# Editing an antibody Fv against a bacterial DUF493 protein

The starting design is an antibody Fv that sits across a loop and the adjoining strands of its target, a bacterial DUF493 domain-containing protein.

Target: MTTQPPDPKLTMVYPCAWVFKVIGADPAALRAAAAEVFGDTPCAISTSNSSRTGRYHCLNLQVAVADEATRQTFHHQLKQHAAVKLVL

Starting design: VH: QVQLVQSGAEMKKPGSSVKVSCKASGGTYIIRAIDWVRQAPGQGLEWMGGIYLNINLTKYAEKFQGRLTITADRATNTAYMELSSLRFEDTAIYYCARIRTNPAAPNDNDYWGQGTLVTVSS VL: DIVMTQSPLSLPVTPGEPASISCRSNQSIDHPNGVGFFNWYLQRPGQSPQVLIYFISDRAPGVPDRFSGSGSGTDFTLKISRVEAEDVGVYYCMQIVGYTITFGPGTKVDIK

Here is the predicted structure of the unmutated complex.
């Protein structure tokens, strides 16, 4: 149980579209991670400015999440994927 | 190669219920998400609801809330819909579909069942 | 309630000529509370629906390049650059926002 009161800006209304920002060295592997984690869950993909650094690439993964537990599960699964260095 | 194979046609009386099955076979797809869509004679496509197993969600179109139950059994790779309190206007072809909603998956496509005719008559 | 319209509802065509079908929704696929998709389907007589275009403009596998989709937000168009006899059937637009799916009423394409 959290000891902090909820921040009104952080209160989420579900279902909603959530954006996971994933960073990794191989953009094809990042797309494969999104396919594996989200499966048949509706997902939109775009790139962000940091994809131009040459060393690391960032994908924005917009996903329709039904509740907080689902959002946390997806975050965890992305974070555990070998292709994903960082989830923002 | 993946096929959604539906149960056969049904003749039903008003006030009864119908249960239609949708089995995924012919490939490696294990059911994760199935939508149900119906089409009354001479009419367009009408989404009824769907089941999304990986996120434990079942969603119904408002029109069918209270009469429609969608379930799935991963052990048999089969989804079901059950529509209760049947009316004459429920006469339709009922389709199950796995709709592509993730652009990250290469070479992906929709899978649609062959349809199941349900006729409601006295 | 989400309402989708299509124009025209009936489209008699001459093979070799272009055709265009419009679809309009009262809900944008860019809605911040849901991931949005827009697809086009063809249902030939006696068959299950088949996807022609997914994600507004991406042709499904095996769909000829004479089919193209465009649009954004609430307004979408399917174009056939040169109609073939095999293109006969009912064309449906379809929107997904979050987990809610809505079909347009359909456009029946027939040979004149």
């Amino acid at each position: 149980m959290t000891t902090q009161p909820p921040d009104p800006k952080l209160t989420m209304v579900y279902p909603c579209a959530w954006v996971f920002k994933v960073i990794g060295a191989d953009p094809a592997a990042l797309r494969a991670a999104a396919a594996e984690v989200f499966g048949d869950t509706p997902c939109a993909i775009s790139t962000s400015n940091s994809s131009r650094t040459g060393r690391y690439h960032c994908l924005n993964l917009q996903v329709a999440v039904a509740d907080e537990a689902t959002r946390q599960t997806f975050h965890h699964q992305l974070k555990q994927h070998a292709a994903v260095k960082l989830v923002l | 190669q993946v096929q959604l194979v539906q149960s056969g046609a049904e003749m039903k009386k008003p006030g009864s219920s119908v249960k239609v099955s949708c089995k995924a076979s012919g490939g490696t797809y294990i059911i994760r998400a199935i939508d149900w869509v119906r089409q009354a004679p001479g009419q367009g496509l009408e989404w009824m609801g769907g089941i999304y197993l990986n996120i434990n969600l079942t969603k119904y179109a408002e029109k069918f809330q209270g009469r429609l139950t969608i379930t799935a059994d991963r052990a048999t790779n089969t989804a079901y819909m059950e529509l209760s309190s049947l009316r004459f206007e429920d006469t339709a072809i009922y389709y199950c579909a796995r709709i592509r909603t993730n652009p990250a998956a290469p070479n992906d496509n929709d899978y649609w069942g062959q349809g199941t005719l349900v006729t409601v008559s006295s | 309630d989400i309402v989708m319209t299509q124009s025209p509802l009936s489209l008699p065509v001459t093979p070799g000529e272009p055709a265009s079908i419009s679809c309009r929704s009262n809900q944008s696929i860019d809605h911040p509370n849901g991931v949005g998709f827009f697809n086009w389907y063809l249902q030939r007589p006696g068959q299950s629906p088949q996807v022609l275009i997914y994600f507004i403009s991406d042709r499904a596998p095996g769909v000829p390049d004479r089919f193209s989709g465009s649009g954004s937000g609430t307004d979408f168009t399917l174009k056939i650059s040169r109609v073939e006899a095999e293109d006969v059937g009912v064309y449906y637009c379809m929107q997904i926002v979050g987990y809610t799916i809505t079909f347009g009423p359909g456009t029946k394409v027939d040979i004149k």

Numbering is sequential along each chain. Binder residues are marked VH or VL, and all others belong to the target. VH Arg32 and VH Arg98 form salt bridges with loop residue Asp40, while CDR-H3 runs beside the strand at Cys43. VH Ile55 rests against helical Thr70 and Phe74, and VL Val35, VL Phe37 and VL Tyr99 surround Pro42. All structures and binding outcomes here are computational estimates, and none has been measured.

## 1. VL 37 and 98

Swapping in leucine in place of VL Phe37 and asparagine in place of VL Gly98 is predicted to give a stronger binder. Leucine keeps Pro42 but releases Cys43, which VH Asn102 now meets. Asparagine lies against Ala64, which glycine only grazed. Neither edit can be credited separately, and both enter the current lead.

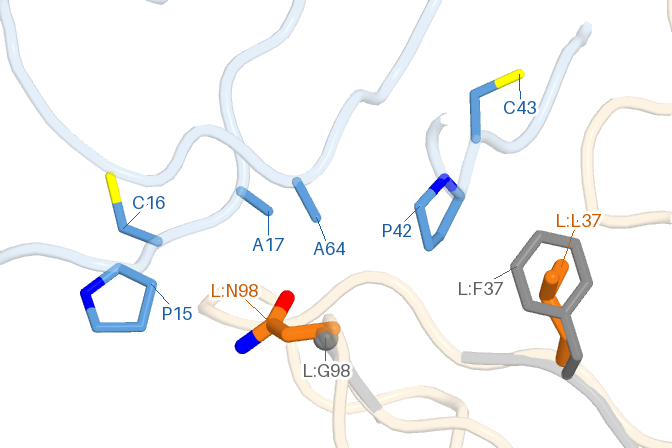
Leucine in place of VL Phe37 and asparagine in place of VL Gly98 near Pro42, Cys43 and Ala64, with old side chains gray, new ones orange and target residues blue. Here and below, any dashes link polar atoms that lie close in one sampled model; the discussion ignores those that don't recur across predictions.

## 2. VH 33 and VL 99

Serine in place of VH Ala33, with phenylalanine in place of VL Tyr99, is expected to strengthen the complex. Serine adds a hydrogen bond to Asp40, a natural partner for a hydroxyl. Phenylalanine gives up tyrosine's bond to the Ala64 backbone but extends to Pro15, Thr41 and Ala66. Both edits are carried forward.

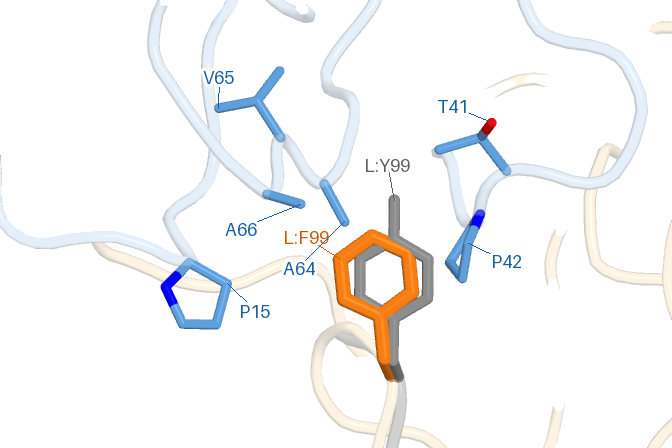
Phenylalanine in place of VL Tyr99, among Pro15, Pro42 and Ala64.

## 3. VH 32 and 54, VL 98

For glutamate in place of VH Arg32, serine in place of VH Asn54 and valine in place of VL Asn98, the predicted outcome is a loss of affinity. Glutamate replaces the Asp40 salt bridge with a like charge. Serine loses the hydrogen bonds to Thr41 and the Phe38 backbone, and valine trades Ala64 for Cys16. The polar losses are plausible causes, and the edits are dropped.

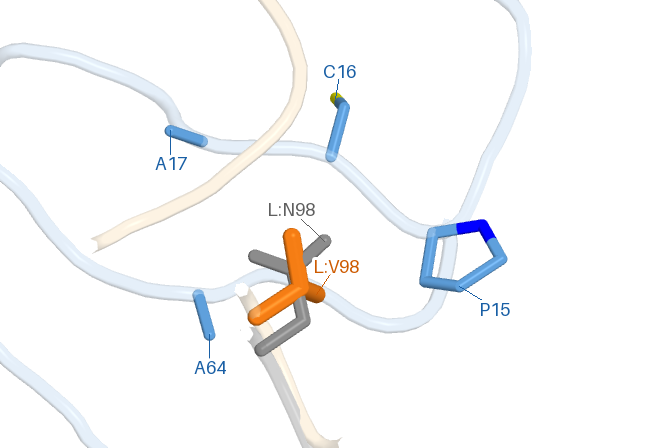
Valine in place of VL Asn98, near Pro15, Cys16 and Ala64.

## 4. VH 57 and 105

Bearing aspartate in place of VH Leu57 and asparagine in place of VH Ala105, the binder is modelled to bind less strongly. Aspartate largely withdraws from Ala66, whose methyl group probably suits leucine better. Asparagine loses a marginal contact with Ala35. Neither is kept.

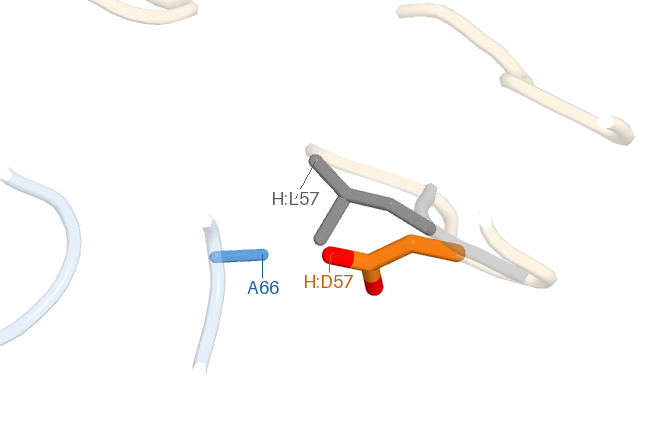
Aspartate in place of VH Leu57, beside Ala66.

## 5. VH 103

Introducing glutamate in place of VH Pro103 should, by computation, yield a stronger binder. Proline lay against Cys43 and Ile45 but has no backbone NH to donate. Glutamate pairs its backbone with that of Cys43 and also hydrogen-bonds to the Ile45 backbone. This better fit to the strand apparently outweighs VH Ala104 leaving Ala34 and Ala35. The edit joins the current lead.

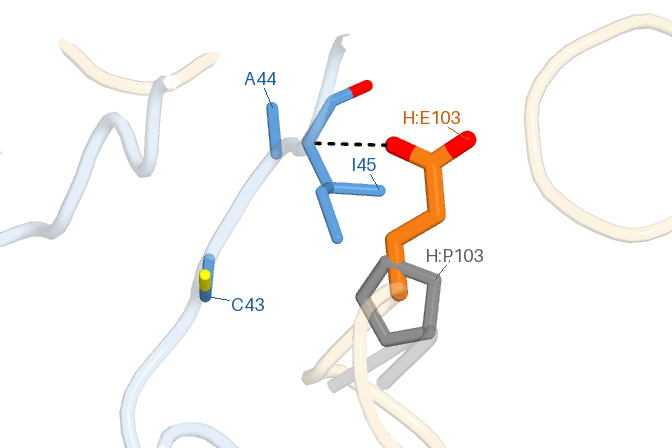
Glutamate in place of VH Pro103, along Cys43, Ala44 and Ile45.

## 6. VL 98 and 99

Leucine in place of VL Asn98, with histidine in place of VL Phe99, is expected to leave the complex about as stable. Leucine adds Pro15 and Cys16 to the Ala64 contact, whereas the more polar histidine retains only Pro42. Gain and loss may cancel, and the current lead stands.

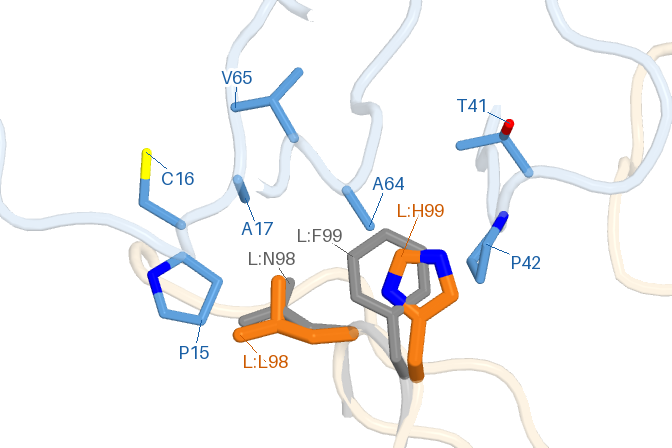
Leucine in place of VL Asn98 and histidine in place of VL Phe99, near Pro15, Cys16 and Pro42.

## 7. VL 99

For tyrosine in place of VL Phe99, the prediction is essentially no change in affinity. The hydroxyl regains the Ala64 backbone, while contacts with Thr41 and Ala66 lapse. This reversal hints that VH Ser33 mattered more in design 2, although the background differs. Phenylalanine stays.

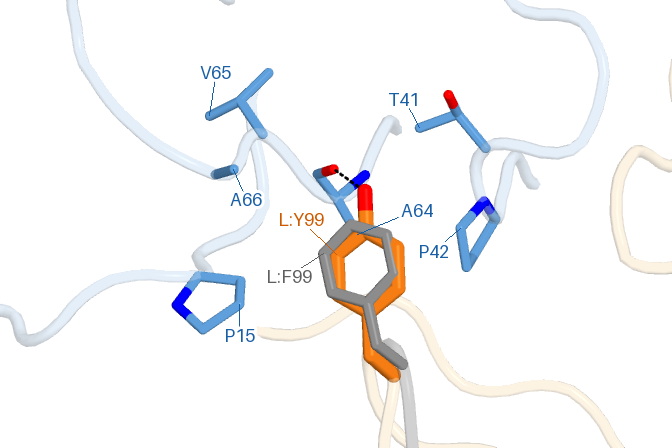
Tyrosine in place of VL Phe99, near Pro15, Pro42 and Ala64.

## 8. VL 34 and 99

With phenylalanine in place of VL Gly34 and alanine in place of VL Phe99, the binder is predicted to bind with similar strength. Alanine makes no lasting contact, but the new ring reaches Cys16, and VH gains contacts with Asp40 and Thr41. These may compensate for the missing VL 99 ring. Neither edit is adopted.

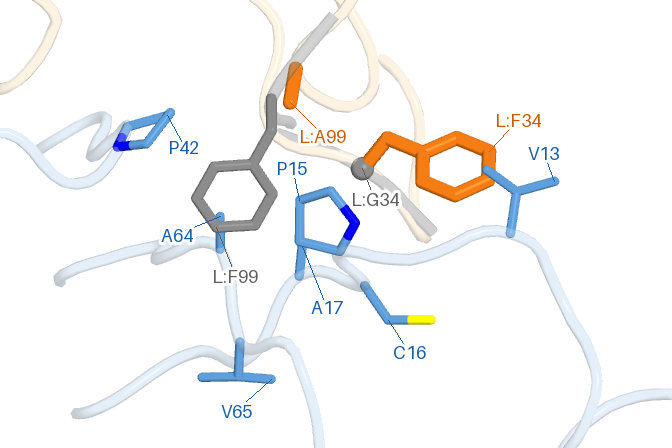
Phenylalanine in place of VL Gly34 and alanine in place of VL Phe99, near Cys16, Pro42 and Ala64.

## 9. VH 103, VL 35 and 99

Swapping in glycine in place of VH Glu103, isoleucine in place of VL Val35 and leucine in place of VL Phe99 leaves a much weaker binder in the model. Glycine keeps the Cys43 backbone pairing but loses Arg31 and Ile45. Isoleucine sheds Ala17 and Cys43, and leucine holds only Pro42. Since VL 99 tolerates even alanine in design 8, the other edits are likelier causes. All are discarded.

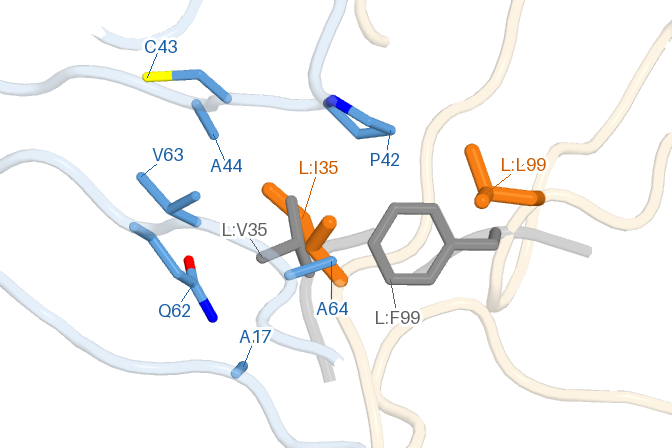
Isoleucine in place of VL Val35 and leucine in place of VL Phe99, near Pro42, Cys43 and Ala64.

## 10. VL 98

Glutamate in place of VL Asn98 is expected to leave the complex's stability about the same. The longer side chain reaches Pro15 and Cys16 as well as Ala64, but finds no charged partner, which may be why the wider contact brings no benefit. Asparagine remains.

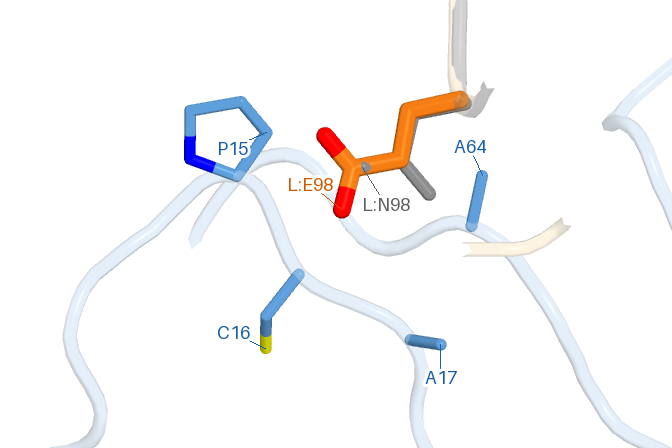
Glutamate in place of VL Asn98, near Pro15, Cys16 and Ala64.

## 11. VH 52

For histidine in place of VH Tyr52, the computed outcome is little change in affinity. Tyrosine covers Asp40, Thr41 and Pro42, while histidine only brushes Asp40. The tyrosine's contacts therefore seem dispensable, though the current lead retains it.

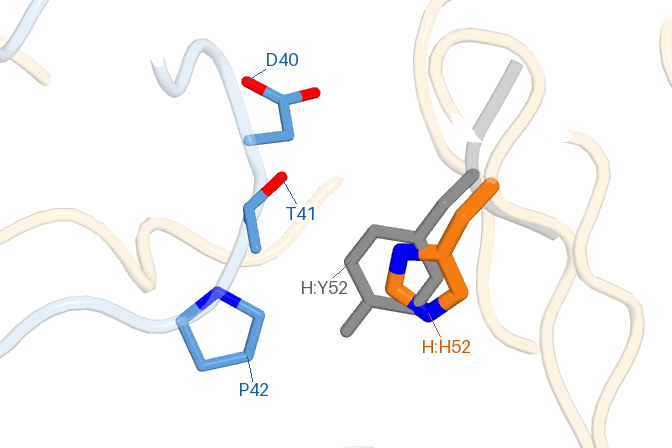
Histidine in place of VH Tyr52, beside Asp40, Thr41 and Pro42.

## 12. VH 52 and 101

Bearing lysine in place of VH Tyr52 and tyrosine in place of VH Thr101, the binder has roughly unchanged predicted strength. Threonine's hydrogen bond to the Asp40 backbone disappears, but lysine supplies one, perhaps offsetting the loss. The new tyrosine preserves the Pro42 contact and the Cys43 backbone pairing. The pair is not retained.

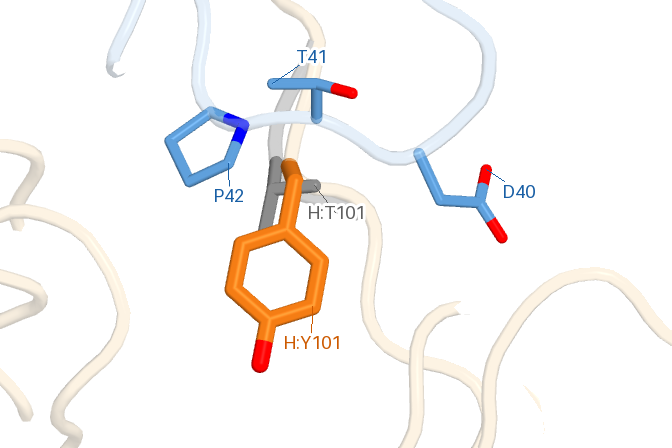
Tyrosine in place of VH Thr101, beside Asp40 and Pro42.

## 13. VH 102

Putting tryptophan in place of VH Asn102 is predicted to produce a weaker binder. The indole spreads over Ala34, Ala35, Phe38, Cys43 and Ile45, keeping the hydrogen bond to the Gly39 backbone but not that to Ala34. Neighbouring VH Glu103 loses its bonds to Cys43 and Ile45, suggesting that the bulk disturbs the strand pairing. The edit is dropped.

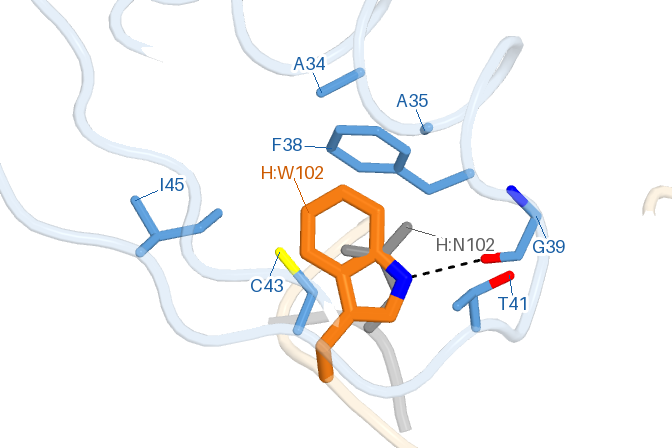
Tryptophan in place of VH Asn102, among Ala34, Phe38, Cys43 and Ile45.

## 14. VH 104 and VL 34

Tryptophan in place of VH Ala104, with leucine in place of VL Gly34, is expected to weaken the complex greatly. Tryptophan lodges between the Arg31–Phe38 helix and the strands bearing Ile45 and Leu61, losing alanine's backbone bond to Arg31. VH Asn102 releases Gly39 and Cys43, while leucine gains a backbone bond to Gln62. Crowding of CDR-H3 is a plausible, though unisolated, cause. Neither edit survives.

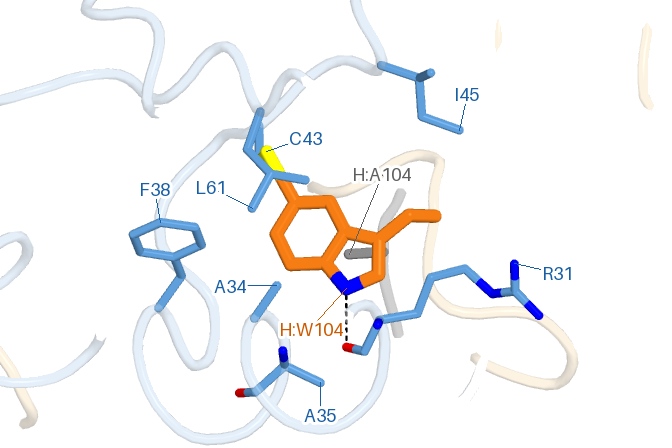
Tryptophan in place of VH Ala104, among Arg31, Phe38, Ile45 and Leu61.

## 15. VH 52 and 55, VL 99

For leucine in place of VH Tyr52, threonine in place of VH Ile55 and histidine in place of VL Phe99, predicted affinity is about unchanged. Leucine keeps Asp40 and Thr41, threonine still meets Thr70 and Phe74, and histidine holds Pro42 and Ala64. Smaller side chains appear adequate here, but the current lead is unaltered.

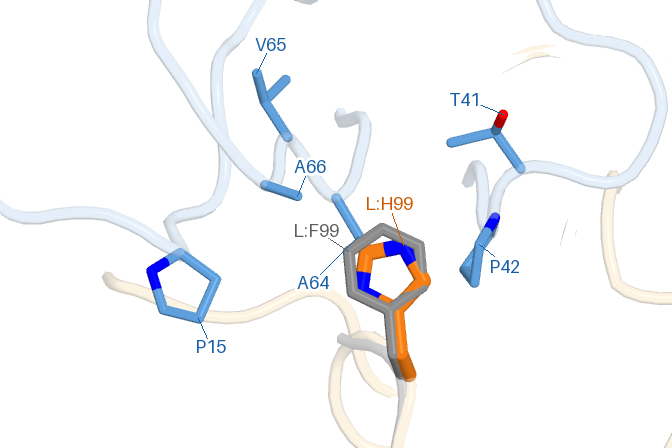
Histidine in place of VL Phe99, near Pro42 and Ala64.

## 16. VH 52, VL 34 and 98

Bearing leucine in place of VH Tyr52, valine in place of VL Gly34 and leucine in place of VL Asn98, the binder is modelled to bind more strongly. VH Leu52 only skims the Asp40 loop, while VL Leu98 covers Pro15, Cys16 and Ala64. The backbones of VL Val34 and VL Pro32 now hydrogen-bond to Gln62. Each leucine appears earlier in a neutral design, so valine or the combination may be responsible. All three are kept.

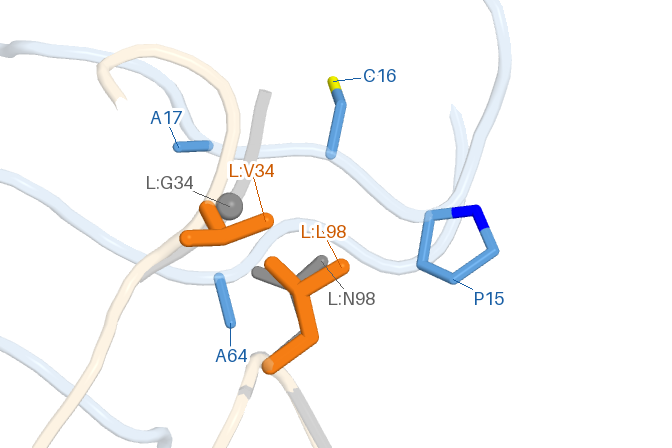
Valine in place of VL Gly34 and leucine in place of VL Asn98, near Pro15, Cys16 and Ala64.

## What the target favors

Design 16 is the best overall, with a confidently modelled interface and far stronger predicted binding than the start. It carries VH Ser33, Leu52 and Glu103, and VL Val34, Leu37, Leu98 and Phe99.

Final design: VH: QVQLVQSGAEMKKPGSSVKVSCKASGGTYIIRSIDWVRQAPGQGLEWMGGILLNINLTKYAEKFQGRLTITADRATNTAYMELSSLRFEDTAIYYCARIRTNEAAPNDNDYWGQGTLVTVSS VL: DIVMTQSPLSLPVTPGEPASISCRSNQSIDHPNVVGLFNWYLQRPGQSPQVLIYFISDRAPGVPDRFSGSGSGTDFTLKISRVEAEDVGVYYCMQIVLFTITFGPGTKVDIK

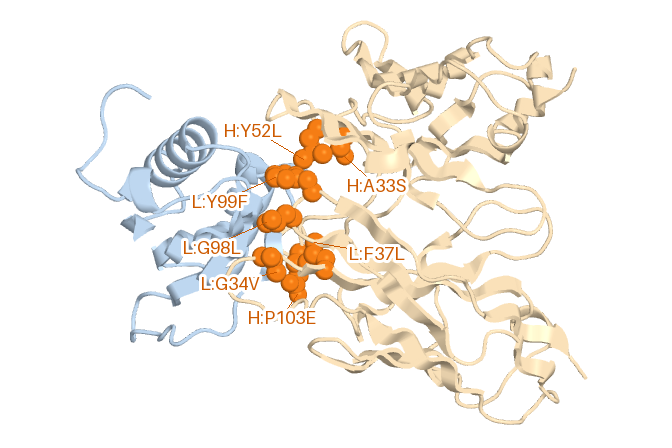
The whole final complex, with the target pale blue, the binder pale orange and side chains that differ from the start as orange spheres.

The predictions favor positive charges and hydrogen-bond donors around Asp40, supplied by VH Arg32, VH Arg98 and VH Ser33, with VH Asn54 bonding to Phe38 and Thr41. Along Cys43 and Ile45, they favor backbone pairing through VH 101 and VH 103, with glutamate at the latter. The surface formed by Pro15, Pro42, Ala64 and Ala66 suits nonpolar side chains such as VL Val35, VL Leu37, VL Leu98 and VH Leu57, while the CDR-L1 backbone engages Gln62. VH 52 and VL 99 tolerate considerable variety.

The models argue against tryptophan at VH 102 and, less certainly because other edits accompany them, against tryptophan at VH 104, acids at VH 32 or VH 57, and glycine at VH 103. Against this target, extra contact area is not predicted to repay the loss of CDR-H3's hydrogen bonds.